Q: How can a small protein grip a mostly helical surface where greasy side chains lie among charged ones? The target is a bacterial SCP2 domain-containing protein, and the binder has 91 residues.

Target: MADKAKLEKRLDIMVERLADVGPDIAEDWGGTILFKATDLNTGWMMKFAMDGTIESLEERMDEEAATSIMEADSDTLLGIFNGDINPMEARAKGSMRAEKALDPLALIMPACIGPVDL

Starting binder: SRLTPEELARLKSYGQRAFEWSIFFYGEDEGAKVALELYDKFVRKKLLKKSEERLRELGADPIPEAEEEFEKIHERFVAYAERELARRRGQ

Co-folded model of the target and the binder:
């Protein structure tokens, strides 16, 4: 079980990376990705403005508002975010689930996950 | 308008990850198409940003150089995608 604060800090790194590339890849999208940590019984809503910048990252689980949902326990999420866990293997084992629209995940996650020096 | 080695490494990493996620969500045929479209869009925006920075710095940016660089990056990604599909199909 990963520490909630550690996961939050990693999400902040993802937001910083997306501040640079978000306008390049997410312009005119205006959607929201919900990251759910099942073992922590909480999640975070990463909302994009129409210009592709990050409007907010809020601890909240509003599945109806989310465009895409990525759900796993906290260790799996952190491992995927850090590049230590192959997301395809995690999904195949059922340790990660991707729900609702999948193409935003395919577009956005590659731009913000992996080792810090990406 | 030329990307640094570090920027090129980030583009390569992004392309390979986008390929993996696209293949997983959409299957090999449709996923490779999705990945190529995402990658080309991203590379074009990065090269455009670099051109704007150079224009502010030096007052000129040779547009043909940016297109040539895009084509090289695109061809490398296509080659990667073809090798990876062949590997997955046991070729």
């Amino acid at each position: 079980m990963a520490d909630k604060a550690k996961l939050e800090k990693r999400l902040d790194i993802m937001v910083e990376r997306l501040a640079d590339v978000g306008p390049d890849i997410a312009e005119d999208w205006g959607g929201t990705i919900l990251f759910k940590a099942t073992d922590l019984n909480t999640g975070w809503m990463m909302k994009f403005a129409m210009d592709g910048t990050i409007e907010s990252l809020e601890e909240r689980m509003d599945e109806e508002a989310a465009t895409s949902i990525m759900e796993a326990d906290s260790d799996t999420l952190l491992g995927i975010f850090n590049g230590d866990i192959n997301p395809m293997e995690a999904r195949a084992k059922g340790s990660m689930r991707a729900e609702k629209a999948l193409d935003p995940l395919a577009l956005i996650m590659p731009a913000c996950i992996g080792p810090v020096d990406l | 308008s030329r990307l640094t080695p570090e920027e090129l490494a980030r583009l390569k990493s992004y392309g390979q990850r986008a390929f993996e996620w696209s293949i997983f969500f959409y299957g090999e045929d449709e996923g490779a198409k999705v990945a190529l479209e995402l990658y080309d869009k991203f590379v074009r925006k990065k090269l455009l940003k670099k051109s704007e920075e150079r224009l502010r710095e030096l007052g000129a940016d040779p547009i043909p150089e940016a297109e040539e660089e895009f084509e090289k990056i695109h061809e490398r990604f296509v080659a990667y995608a073809e090798r990876e599909l062949a590997r997955r199909r046991g070729q």

A: It has to cover nonpolar surface without stranding charges away from water. All structures and outcomes here are computed, with no measured affinities behind them.

Q: True or false: F25L, in the binder's first helix, changes predicted binding very little.

A: True. Neither Phe25 nor Leu25 yields a reliable pose, so there are no contacts to compare. The starting sequence remains the working design.

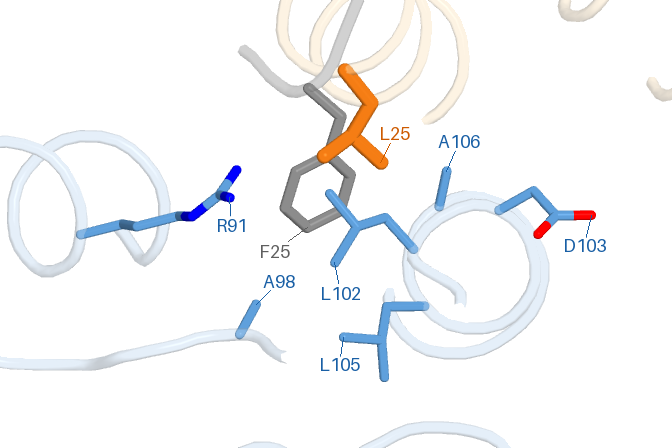
F25L near target Arg91 and Leu102, with the old side chain gray, the new one orange and target residues blue. These views use one predicted model apiece and draw its polar contacts as dashes; the discussion ignores those that don't recur across predictions.

Q: Which is predicted to bind more tightly, the F25D variant or the working design?

A: The variant, by far, and it becomes the working design. A credible pose emerges, with Asp25 forming a salt bridge to target Arg91 and resting against Leu102. Charge pairing probably anchors the helix as neither hydrophobic residue could.

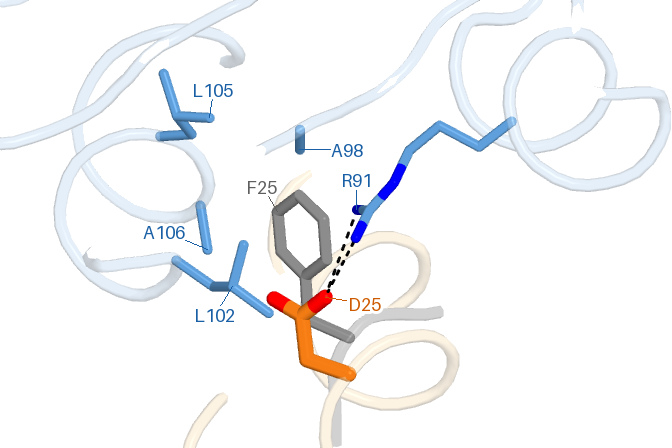
F25D with target Arg91 and Leu102.

Q: How would W21F, in the same helix, change engagement?

A: It weakens predicted engagement, so Trp21 stays. Both rings touch target Pro87, Met88, Leu105, Ala106, Met109 and Pro110, but the smaller one presumably fills this hydrophobic patch less completely.

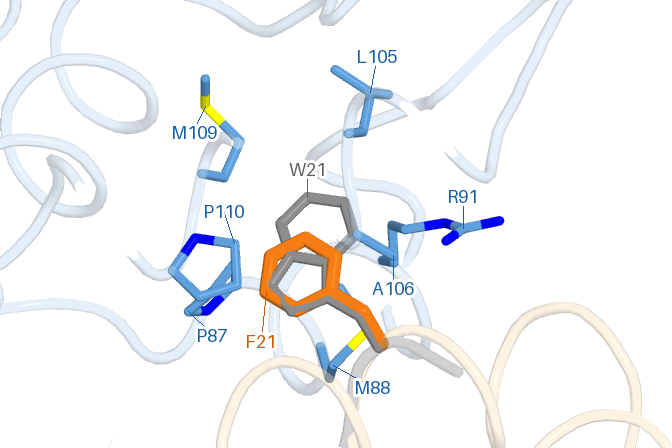
W21F among target Pro87, Met88, Leu105 and Met109.

Q: True or false: F24H makes little difference to modelled binding.

A: False; it deteriorates sharply. Binder Phe24 lies against target Met88, Arg91 and Ala92, whereas histidine leaves no dependable pose. A smaller, more polar ring may cover that surface poorly.

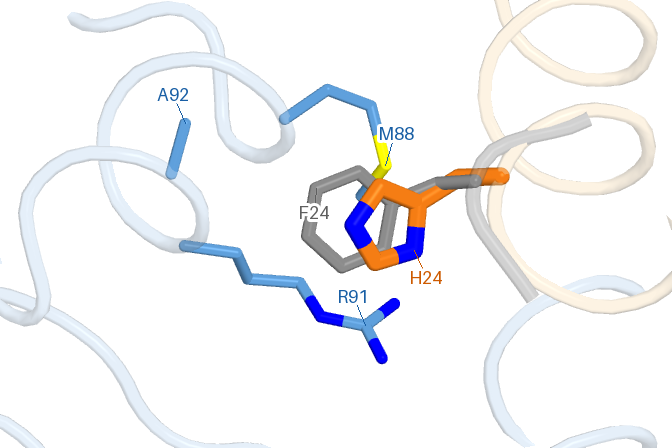
F24H beside target Met88, Arg91 and Ala92.

Q: Between the working design and L38N, in the second helix, which should bind more tightly?

A: L38N, in the prediction, and it is carried forward. Leucine and asparagine both touch target Leu107, so the contacts leave the gain unexplained.

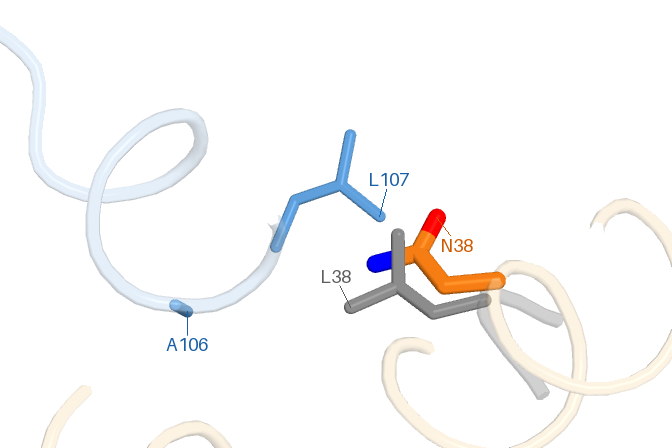
L38N near target Ala106 and Leu107.

Q: What would W21Y do to engagement?

A: It is predicted to weaken it greatly. Tyr21 meets the same target residues as Trp21, but offers less ring surface and may push a hydroxyl into greasy surroundings. That could explain why it fares worse than phenylalanine did.

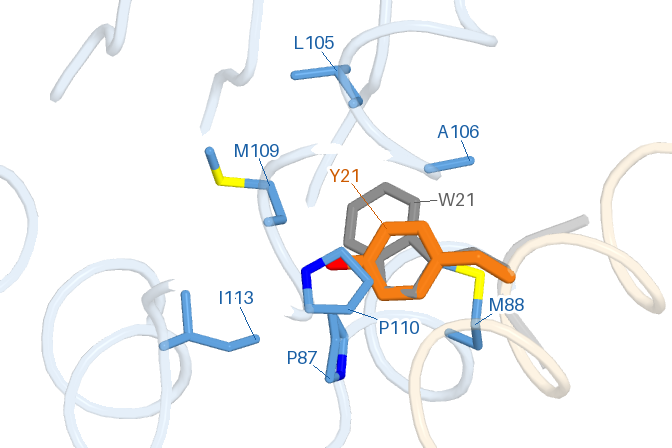
W21Y among target Pro87, Met88, Leu105 and Met109.

Q: True or false: E20W leaves predicted binding much the same.

A: False; it deteriorates. Binder Glu20 hydrogen-bonds to Asn86 in a target loop and leans on Met88. Tryptophan loses the bond and only grazes Met88, so its bulk apparently buys nothing.

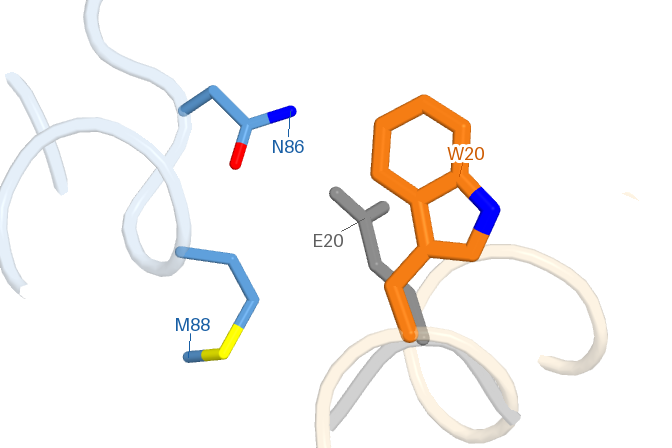
E20W beside target Asn86 and Met88.

Q: Which has the tighter computed binding, F42K or the working design?

A: The working design, by a wide margin. Phe42, on the binder's second helix, sits against target Asp24 and Ile25, while lysine merely brushes Val21 and Ala111. A flexible, charged chain seems a poor substitute for the ring's broad face.

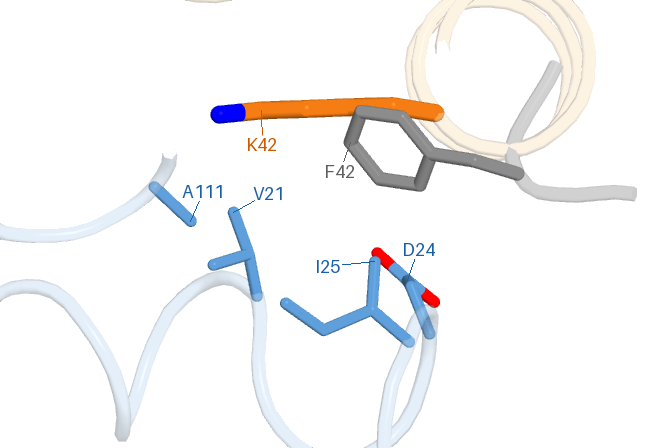
F42K near target Val21, Asp24, Ile25 and Ala111.

Q: How would Y26D, back on the first helix, affect engagement?

A: Predicted engagement falls steeply. Tyr26 hydrogen-bonds to target Asp103, and with aspartate the pose becomes uncertain. Repulsion between the carboxylates is a plausible cause.

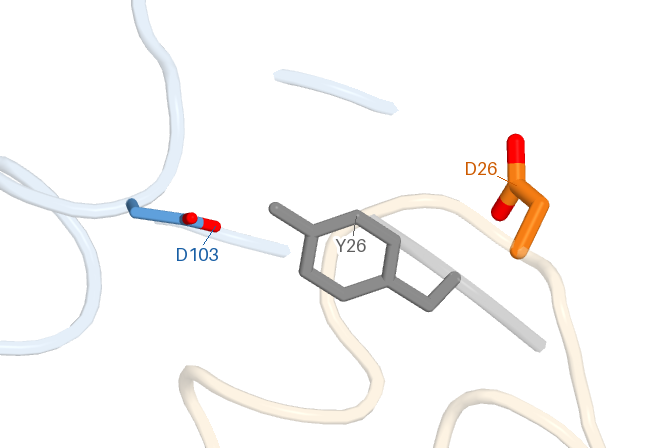
Y26D overlaid on the earlier pose, with target Asp103.

Q: True or false: Y26T has little effect on predicted binding.

A: False; it deteriorates badly, again without a trustworthy pose. Threonine is neutral, so repulsion cannot explain both results. Its hydroxyl may simply sit too near the backbone to reach target Asp103.

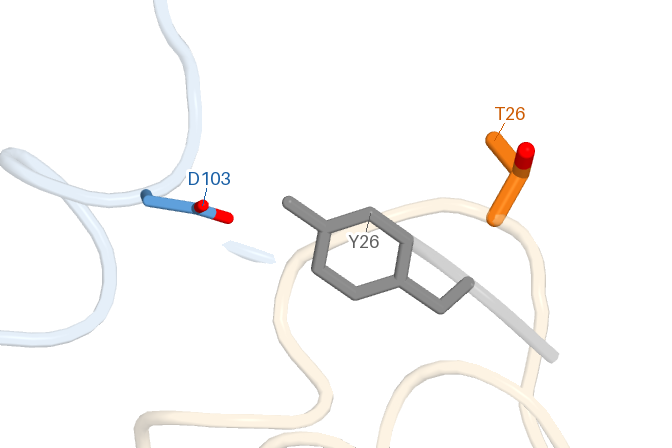
Y26T overlaid on the earlier pose, with target Asp103.

Q: Compare F24Y with the working design: which is expected to bind more tightly?

A: The working design, which keeps Phe24. Tyr24 still touches target Met88 and Arg91 but loses Ala92, perhaps because the hydroxyl displaces the ring. A new salt bridge between binder Lys49 and target Asp20 apparently does not compensate.

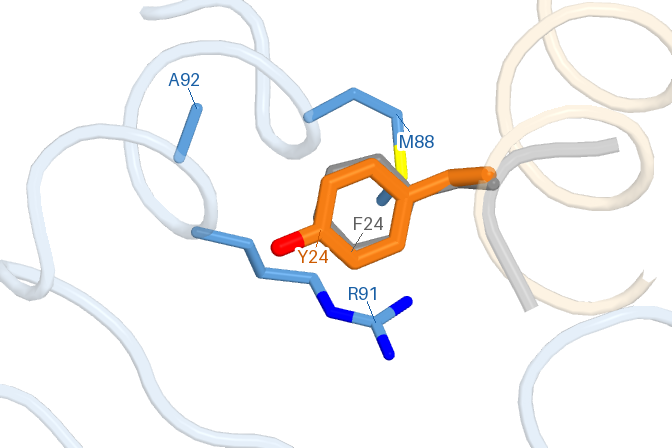
F24Y beside target Met88, Arg91 and Ala92.

Q: How would R17M, in the first helix, alter engagement?

A: It strengthens predicted engagement and joins the working design. Arg17 touches target Pro110 and hydrogen-bonds to the backbone of Ile113; Met17 nestles against Pro87, Pro110 and Ile113. An uncharged chain probably suits these nonpolar neighbours better. Binder Lys49 also gains a hydrogen bond to target Asp20's backbone, though Trp21 loses Pro110 and Tyr26 loses its bond to Asp103.

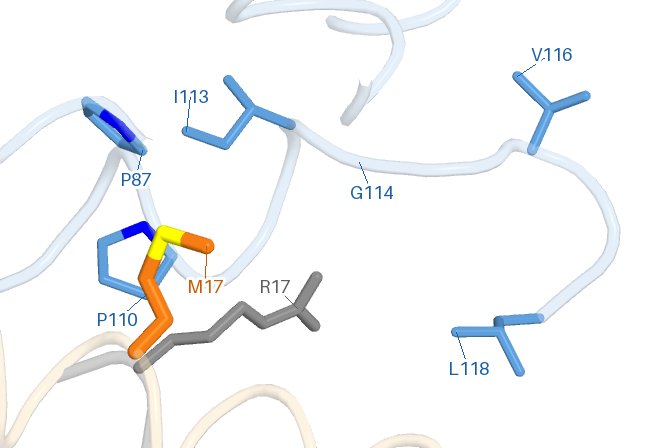
R17M among target Pro87, Pro110 and Ile113.

Q: True or false: F24Y, Y26R, K45G and K72E together barely change predicted binding.

A: False; it improves, and all four enter the working design. Tyr26 is only grazing target Leu102 and Asp103 by now, whereas Arg26 forms a salt bridge with Asp103. Tyr24 retains all of phenylalanine's partners this time, including Ala92. In the second helix, Gly45 gives up lysine's salt bridge to target Glu27 and most of its contact with Asp24. Position 72, in the third helix, makes no lasting contact either way.

Elsewhere, binder Arg10 bonds to target Ala111's backbone, Lys46 meets Val21, Phe42 trades Asp24 and Ile25 for Ala111, and Met17 loses Pro87. The Arg26 bridge is an appealing explanation, but no single mutation can be credited.

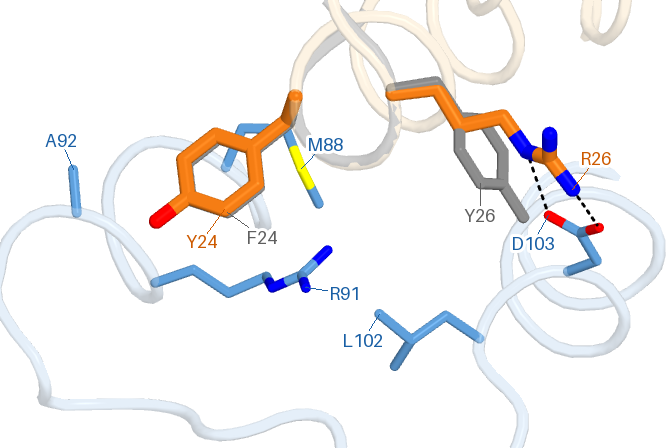
F24Y and Y26R with target Met88, Arg91, Ala92 and Asp103.

Q: Which is modelled to bind more tightly, D25Y or the working design?

A: The working design, by a long way. Tyrosine removes Asp25's salt bridge to target Arg91, and no convincing pose remains. This echoes phenylalanine and leucine, suggesting that a small acid fits here better than uncharged bulk.

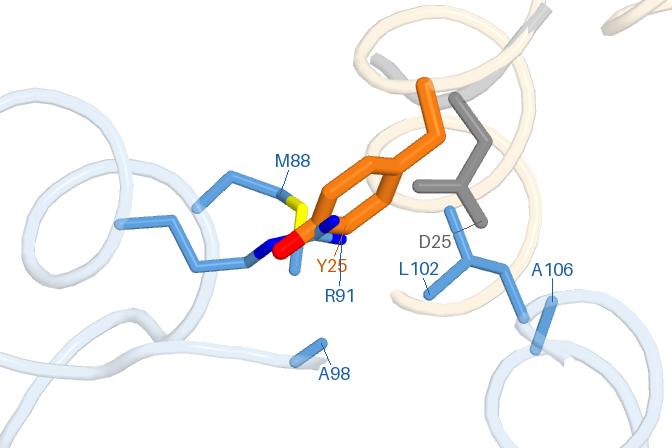
D25Y overlaid on the earlier pose, near target Arg91 and Leu102.

Q: How would Y14E, M17I, A18I and Y24E, all in the first helix, change engagement?

A: Together they weaken predicted engagement severely, and the pose shifts. Tyr14 bonds to target Leu107's backbone and covers Pro110 and Ala111; Glu14 scarcely reaches Met109. Position 17 moves from Pro110 and Ile113 to Pro87 and Met88, and position 18 from Pro110 to Ala106. Glu24 pairs with Arg91 and touches Leu102, abandoning Met88 and Ala92. Binder Arg10 and Glu20 lose their hydrogen bonds too. Lost aromatic packing may matter, but the mutations' effects cannot be separated.

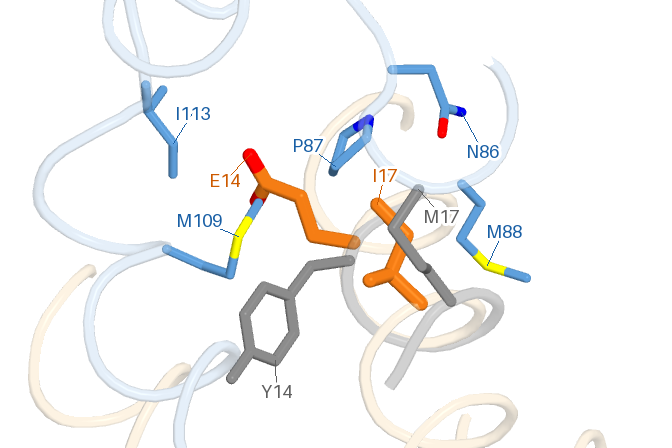
M17I and Y14E near target Pro87, Met88 and Met109, with the old binder laid onto the new pose.

Q: True or false: W21V hardly alters expected binding.

A: False; it deteriorates drastically, leaving no reliable pose. Valine is hydrophobic but probably much too small to span the target patch from Pro87 to Met109 as Trp21 does.

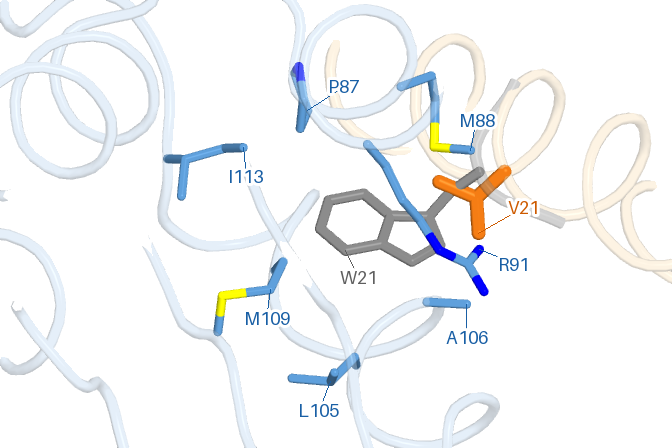
W21V among target Pro87, Met88, Leu105 and Met109.

Q: Which design is best overall?

A: The one carrying R17M, F24Y, F25D, Y26R, L38N, K45G and K72E. Its predicted binding is far better than the start's, with a confidently modelled interface.

Final binder: SRLTPEELARLKSYGQMAFEWSIYDRGEDEGAKVALENYDKFVRGKLLKKSEERLRELGADPIPEAEEEFEEIHERFVAYAERELARRRGQ

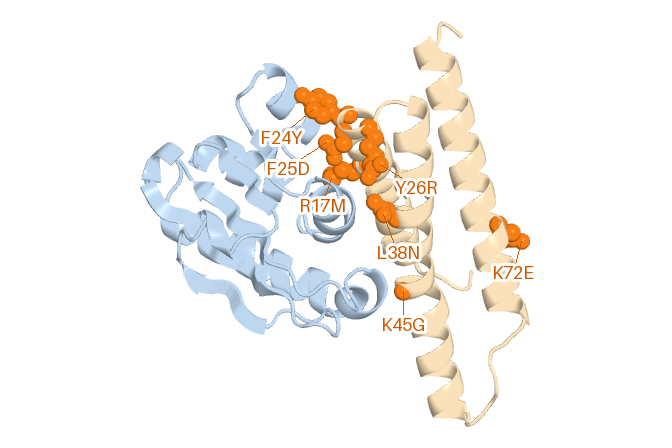
The final complex, with the target pale blue, the binder pale orange and side chains that differ from the start as orange spheres.

Q: What does this target want from a binder?

A: The predictions favor a first helix with a hydrophobic centre and matched polar edges. Binder Trp21 covers the patch around target Met88 and Leu105, flanked by nonpolar Met17 and a phenylalanine or tyrosine at 24, depending on context. Asp25 pairs with target Arg91, Glu20 bonds to Asn86, and a long hydrogen-bond donor at 26 reaches Asp103.

Binder Tyr14 and Ala18 lie against target Pro110. On the second helix, Phe42 covers Val21 and Ala111, and asparagine is preferred to leucine at 38. Binder Arg10 and Lys46 both pair with target Asp20, though neither is tested by mutation.

The predictions disfavor smaller residues at 21, uncharged bulk at 25, short side chains at 26, histidine at 24, tryptophan at 20 and lysine at 42.